Student: How does an antibody grip a surface where oily side chains lie among glutamates and exposed backbone? That is the problem at this site on a DUF488 domain-containing protein from Thermoactinomyces.

The target is: MYTSNFANVQKIIEAGLRPVAISIGLPKMYKGEHEFRLAPTWAMLKMPREEYDRLFLKKLASLDPVQLYQSLGEDAVLLCFEKHNDWCHRRLVAEWFESELGIVVPEFGFDRSETLPYCQCGTKKKDDDSDIQGSLF

The starting Fv is: VH: QVQLQQSGPELVRPGVSVKISCKGSGHTFTLYNMHWVRQSHVKSLEWIGVIYPLDDYANYNQRFKGKATMTVDKSSSTAYLELARLTSEDSAIYYCSRTDLSSSAALAYWGQGTTLTVSS VL: DIMLTQSPLSLPVSLGDQASISCRSSQGLLNRFGNSKLEWYLQKPGQSPKLLIYKASNRASGVPDRFSGSGSGTDFILKISRVEAEDLGVYYCFQSLQTPYTFGGGTKLEIK

Here is the predicted structure of the unmutated complex.
Amino acid sequence: MYTSNFANVQKIIEAGLRPVAISIGLPKMYKGEHEFRLAPTWAMLKMPREEYDRLFLKKLASLDPVQLYQSLGEDAVLLCFEKHNDWCHRRLVAEWFESELGIVVPEFGFDRSETLPYCQCGTKKKDDDSDIQGSLF
Amino acid sequence: QVQLQQSGPELVRPGVSVKISCKGSGHTFTLYNMHWVRQSHVKSLEWIGVIYPLDDYANYNQRFKGKATMTVDKSSSTAYLELARLTSEDSAIYYCSRTDLSSSAALAYWGQGTTLTVSS
Amino acid sequence: DIMLTQSPLSLPVSLGDQASISCRSSQGLLNRFGNSKLEWYLQKPGQSPKLLIYKASNRASGVPDRFSGSGSGTDFILKISRVEAEDLGVYYCFQSLQTPYTFGGGTKLEIK
């Protein structure tokens, strides 16, 4: 299982892997799978990061990671809009699967050493949620 | 059924290197993280590190950096632990251990251990 | 590094007794997903360690129900309700919250 963004869908398919969107919105041309249980809610997109993280962690706590991993499959690549190391819940979902299942969920096309922990992704000081809003497209 | 078969005991002199093997069977090798643990009479159980066969990334306990090198051969489903510049303090039993999805335990399955004796 | 301190170091018992083994962590072991990353292992003489308990309180497959784990935060307990001869050996706690992962010093369960 990997994470990536929608810019890599063709490369993912060429690698024999299966794109699965976990964003709340989709690009117009995206026709692949969507796992809504791993997406943020509409309300969360308007929240500051601290509140967003708290609610997303609560959402994950209500899910069964074993059942979800089995449903998605080992060939799944979980997609959002954000670039590698930008703030995105896909890194938090990856860390959740890694912690709960004892597996690895790397960013597609990157060495592990190039991937920041979720708590360090997109740490720019901002007074708005523009990074979250950008992920919807 | 998951099985981890380790290489046999090693008796060596100080200053050499050894390479211990751990062959996995009964599972998809690249899916699961592989840990290495040593057990000595003096310090009991110590975690050496974990290697991720999917991307070959290794995370070492700082105490073993420069001493231990973990590698994998995906084609043979085998993990390796290499120990360099051996001293009598490296005499121990070395275990490989694998995670398990259903238990979320780090060290769910264990190899039989490989006894290393470094004598002068 | 997270230190795990086990007590007692040696626990002499009679068969059929209840036994309790303590593990204290130098910091909390609860991860951000709500799980205590503490495991218990039994090593019988001449054998590899064997998983007993994961996530502080969950029994591994095939582990008898006389074994129970409890605790959260920094203080954890393994209980054996009725000790049997097959339970003798060295018990280790282990944390998998953060690297380097660490073991407790061990508790030897032995006959009086």

Tutor: All the structures and outcomes here are computed predictions, untested by experiment. Numbering runs sequentially along each chain; antibody residues carry HC or LC, for heavy or light chain, and unprefixed residues are the target's.

At the start, LC F33 in CDR-L1 lies against a helical patch including L57, L92 and W96, while nearby polar residues engage E95, S99 and E100. CDR-H2 covers V104, P106 and R112.

Student: What happens with LC R32->K and LC N35->K?

Tutor: The modelled interface deteriorates sharply. In CDR-L1, LC R32 forms a salt bridge with E95 and LC N35 hydrogen-bonds to E100. Lysines might seem suited to those acids, but the variant cannot be reliably placed on the target, and neither mutation can be blamed separately.

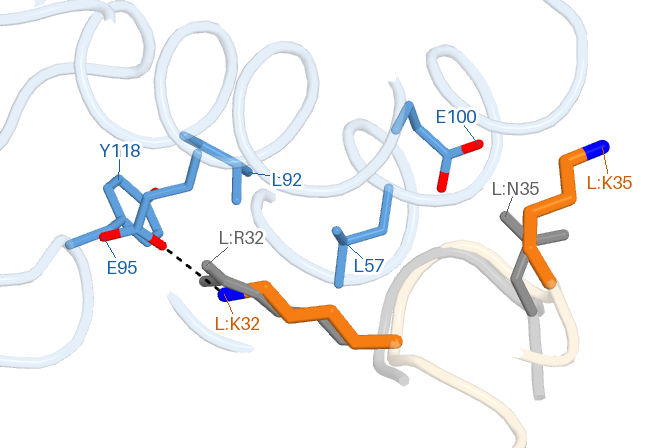
LC R32->K and LC N35->K near E95 and E100, with old side chains gray, new ones orange and target residues blue. The close-ups each come from a single predicted structure, whose polar contacts are dashed; the discussion ignores those that don't recur across predictions.

Student: And HC S104->G?

Tutor: Predicted affinity is about unchanged, so the starting design stays. This CDR-H3 serine hydrogen-bonds to the E100 backbone, whereas glycine only grazes E100, L101 and G102. That bond appears dispensable.

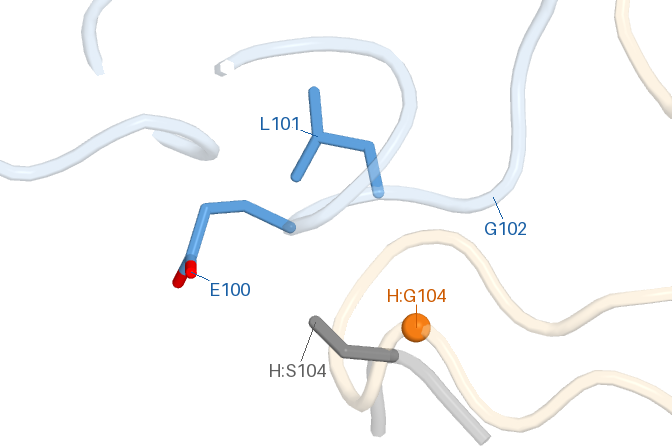
HC S104->G beside E100, L101 and G102.

Student: What about HC D55->H with LC L97->Y?

Tutor: A predicted gain, and the variant becomes the incumbent. In CDR-H2, aspartate's salt bridge with R112 gives way to a histidine that rests on Y2, V104 and P106 and hydrogen-bonds to Y2 and the V104 backbone, although neighbouring residues lose some packing. In CDR-L3, LC position 97 makes no lasting contact before or after. Histidine is therefore the likelier contributor, but the mutations come together.

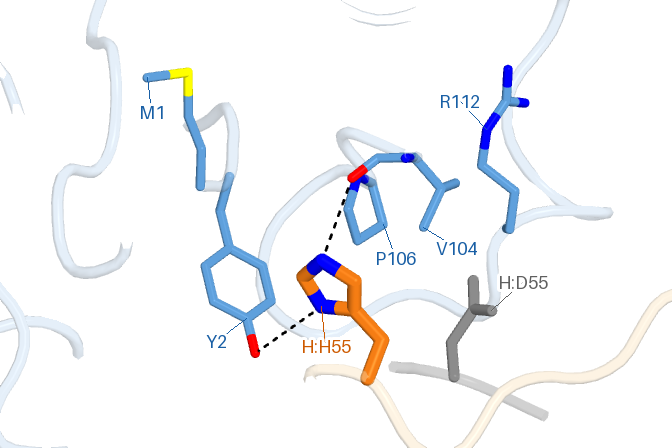
HC D55->H among Y2, V104, P106 and R112.

Student: How does HC Y57->R fare?

Tutor: Predicted affinity decreases. The CDR-H2 tyrosine lies against R112; arginine touches both D111 and R112 but forms no salt bridge. Replacing an aromatic ring with a positive charge beside R112 is plausibly the cost.

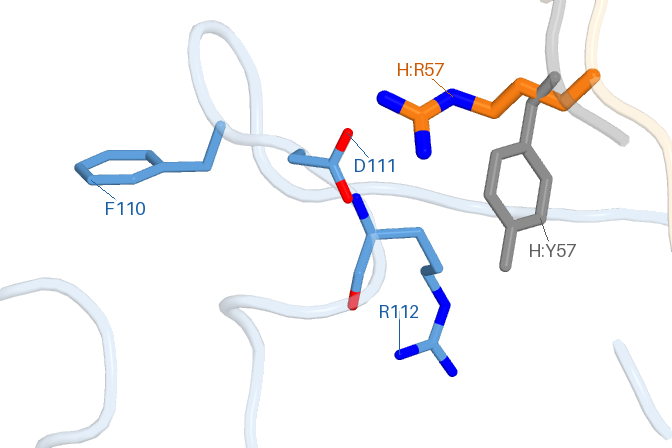
HC Y57->R near D111 and R112.

Student: What of HC H55->Y with LC F33->I?

Tutor: That brings a large predicted loss. It replaces both the histidine bonded to Y2 and V104 and the phenyl ring against L57, L92 and W96. No dependable pose emerges, so the new contacts are unknown.

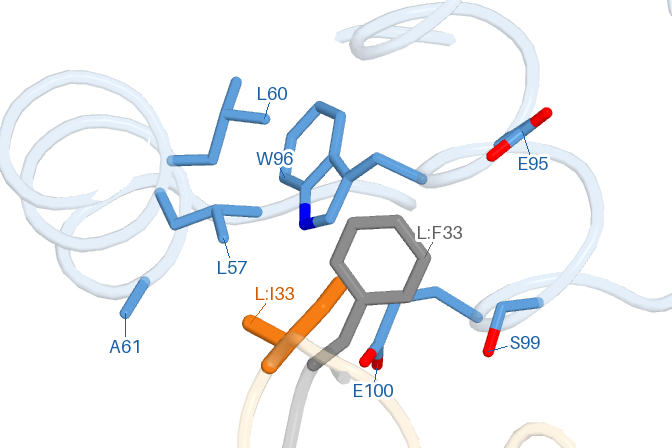
LC F33->I with L57, L60 and W96.

Student: And HC L31->I with LC R32->K?

Tutor: The modelled interface improves, and both mutations are kept. In the incumbent, LC R32 only brushes the target, while lysine lies against L92 and forms a salt bridge with E95, suiting its hydrocarbon stem and charged tip. In CDR-H1, HC position 31 touches E74 either way. The contacts point to lysine without isolating it, and cast suspicion on LC N35->K in the earlier pair.

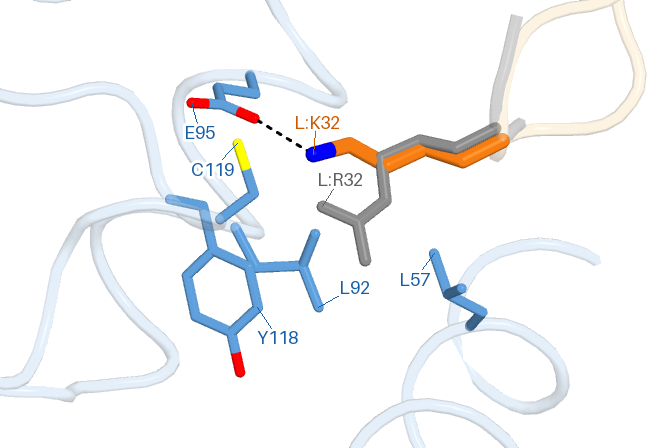
LC R32->K beside L92 and E95.

Student: What if HC H55->D and LC K32->R restore those starting residues?

Tutor: Predicted affinity decreases, so the incumbent stands. Aspartate regains the R112 salt bridge but gives up histidine's contacts with Y2, V104 and P106; arginine keeps the E95 bridge but loses L92. Added heavy-chain packing elsewhere does not compensate. Charge pairing alone seems insufficient here.

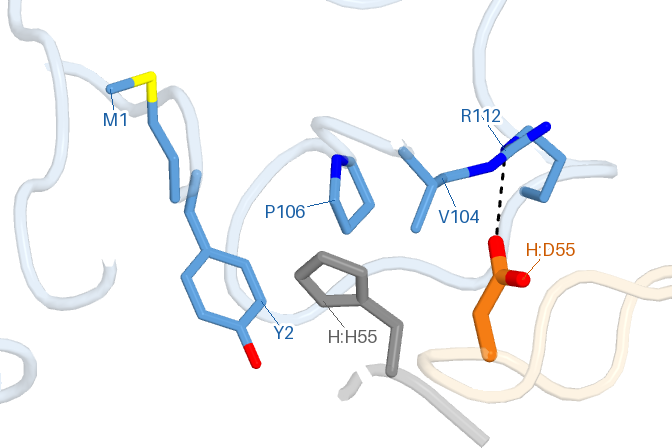
HC H55->D near Y2, V104, P106 and R112.

Student: What does HC H55->Y do alone?

Tutor: The modelled interface deteriorates. Tyrosine meets V104, P106 and R112, but lacks the Y2 contact and the bond to the V104 backbone. The antibody shifts, with HC S104 gaining a bond to the E100 backbone and LC K32 leaving L92. The larger ring probably fits less well. This loss is milder than with LC F33->I included, which implicates that mutation too.

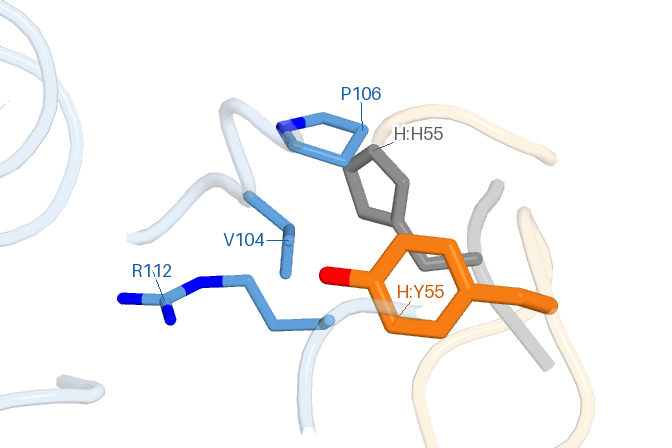
HC H55->Y near V104, P106 and R112, with the old binder laid onto the new pose.

Student: How about HC Y57->F and HC S104->D?

Tutor: Together they give a predicted loss. Phenylalanine retains the R112 contact. Aspartate still touches E100, but exchanges serine's L101 contact for a bond to the G102 backbone. An acid beside E100 may be unfavorable, though the missing tyrosine hydroxyl could also matter.

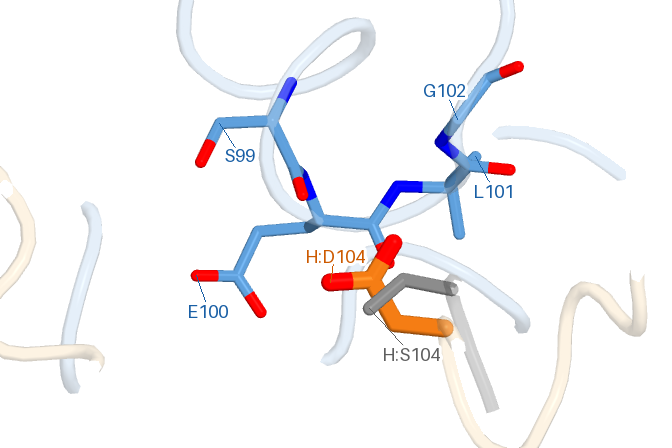
HC S104->D beside E100, L101 and G102.

Student: And HC S104->G on the present incumbent?

Tutor: Here predicted affinity increases, and glycine is carried forward. Serine rests against E100 and L101, while glycine merely skims them and G102, so the contacts do not explain the gain. Extra backbone freedom may help. Since the same mutation is neutral in the starting design, its value appears to depend on context.

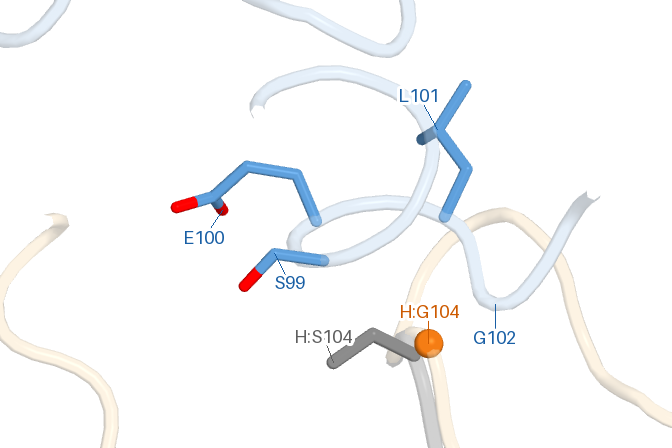
HC S104->G with S99, E100, L101 and G102.

Student: What follows from HC H55->V?

Tutor: A predicted loss. Valine touches P106 and R112, but its side chain cannot reproduce histidine's hydrogen bonds to Y2 and the V104 backbone. HC Y57 also loses R112, and new backbone bonds elsewhere do not make up the difference. The position seems to need more than a nonpolar surface.

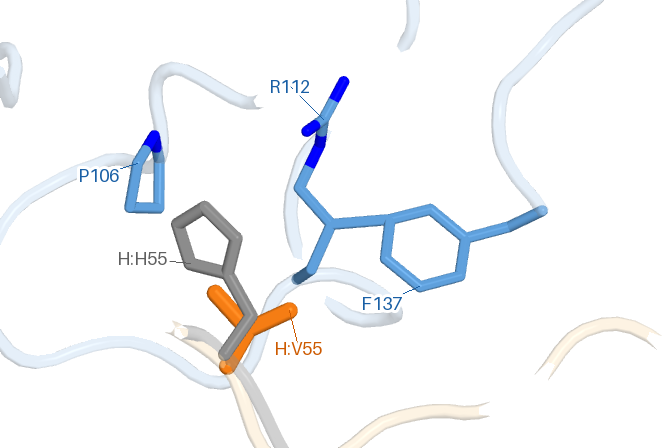
HC H55->V near P106 and R112, with the old binder superimposed on the new pose.

Student: And LC F33->P?

Tutor: Predicted affinity decreases steeply. Phenylalanine spans L57, L92, E95, W96 and S99, whereas the proline variant has no trustworthy placement. Proline offers much less surface and restricts the backbone, either of which could undermine CDR-L1.

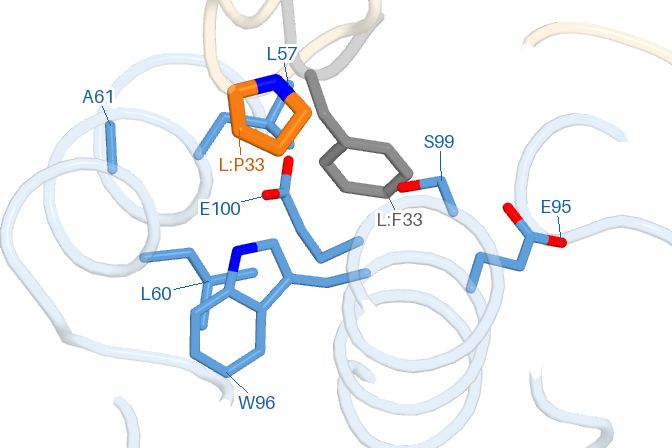
LC F33->P with L57, E95, W96 and S99.

Student: What do HC Y52->R and LC N35->I do?

Tutor: The modelled interface deteriorates greatly. In CDR-H2, tyrosine's packing against V104 gives way to arginine bonds to the M1 and V104 backbones, and HC H55 loses its V104 packing too. Isoleucine touches S99 and E100 but cannot supply asparagine's hydrogen bond to E100. Either mutation could be responsible.

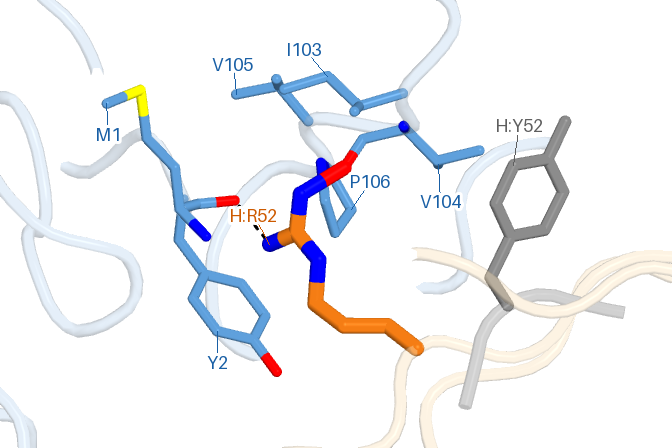
HC Y52->R near M1, Y2 and V104.

Student: How about HC H55->S with HC G104->P?

Tutor: Predicted affinity decreases. Serine scarcely reaches V104, giving up histidine's packing and hydrogen bonds. Proline makes fuller contact than glycine, against V66 and L101, and the pose moves. The missing histidine ring, a stiffer CDR-H3, or both may account for the result.

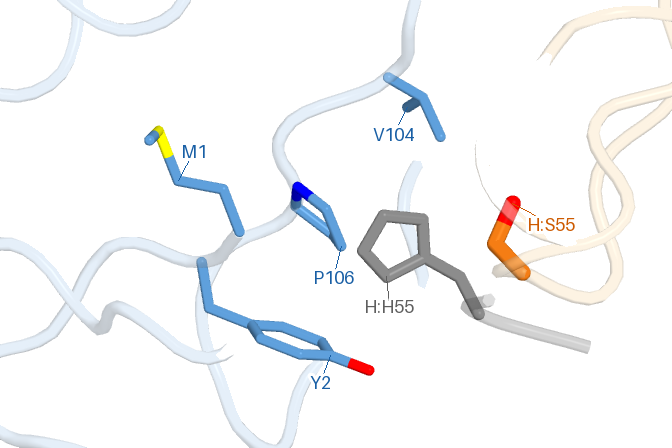
HC H55->S among Y2, V104 and P106.

Student: And HC A105->T?

Tutor: A predicted gain, making this the incumbent. The CDR-H3 alanine has no persistent target contact, while threonine lightly brushes E98, S99 and G102. It may fill a little space or settle the loop, but such faint contacts leave the cause uncertain.

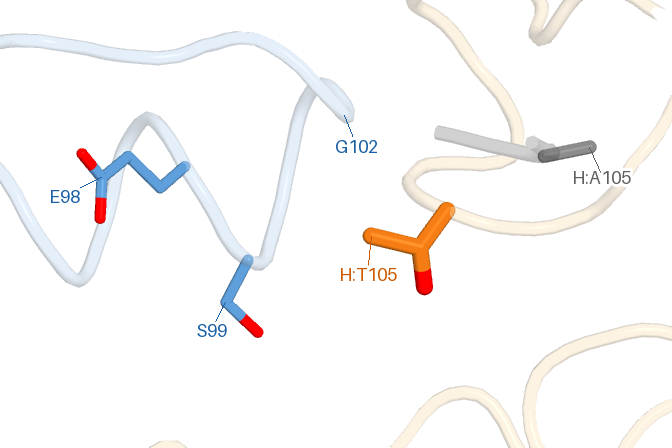
HC A105->T near E98, S99 and G102.

Student: What about HC N33->D with LC F33->W?

Tutor: The predicted loss is large. HC N33 in CDR-H1 hydrogen-bonds to the G102 backbone, and LC F33 covers the helical patch; with both replaced, no convincing complex is found. Aspartate lacks asparagine's hydrogen-bond donor and tryptophan may be too bulky, but neither explanation is tested alone.

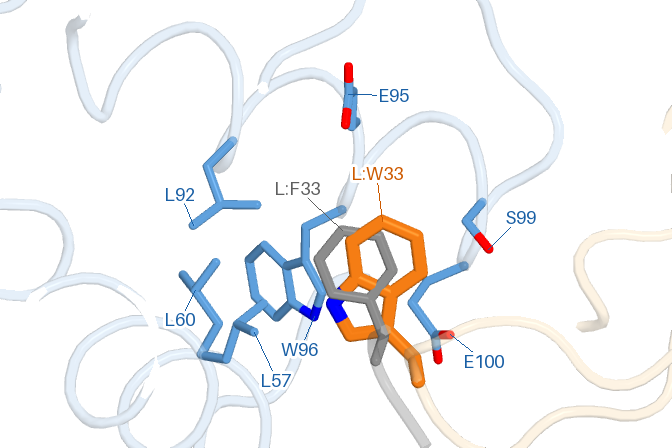
LC F33->W with L57, L92 and W96.

Student: Which design is best overall?

Tutor: The one carrying HC L31->I, HC D55->H, HC S104->G, HC A105->T, LC R32->K and LC L97->Y. It shows a large predicted gain over the start, with a confidently modelled interface.

Its sequence is: VH: QVQLQQSGPELVRPGVSVKISCKGSGHTFTIYNMHWVRQSHVKSLEWIGVIYPLHDYANYNQRFKGKATMTVDKSSSTAYLELARLTSEDSAIYYCSRTDLSSGTALAYWGQGTTLTVSS VL: DIMLTQSPLSLPVSLGDQASISCRSSQGLLNKFGNSKLEWYLQKPGQSPKLLIYKASNRASGVPDRFSGSGSGTDFILKISRVEAEDLGVYYCFQSYQTPYTFGGGTKLEIK

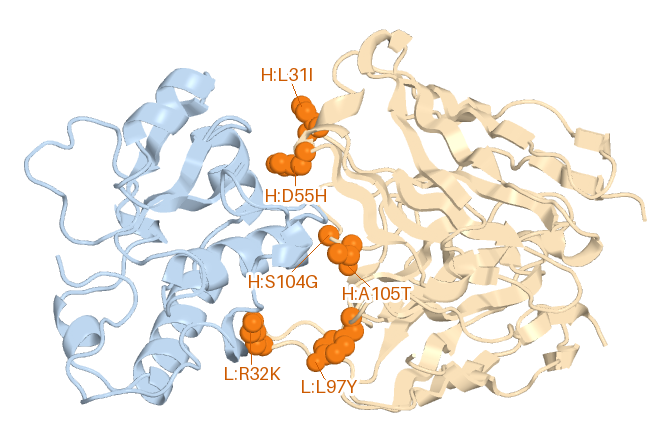
The whole final complex, with the target pale blue, the binder pale orange and side chains that differ from the start as orange spheres.

Student: So what does this target want from a binder?

Tutor: On the helices, the predictions favor a phenyl ring at LC F33 against L57, L92 and W96, with LC K32 reaching across L92 to E95. Polar partners surround them: LC N31 and LC K37 bond to S99, and LC N35 and LC K55 engage E100.

On the heavy chain, they favor HC H55, a compact ring that packs against Y2, V104 and P106 while bonding to backbone, at M1 in the final model. Aromatic HC Y52 and HC Y57 cover I103, V104 and R112 between them, HC N33 offers an amide to G102, and HC L101 lies against Y69 and L101. In this setting, CDR-H3 does best with HC G104 and HC T105.

The predictions discourage replacing LC F33 or HC H55 and putting arginine at HC position 57. Changes at HC N33, HC Y52 and LC N35 also look risky, though that evidence comes only from paired mutations.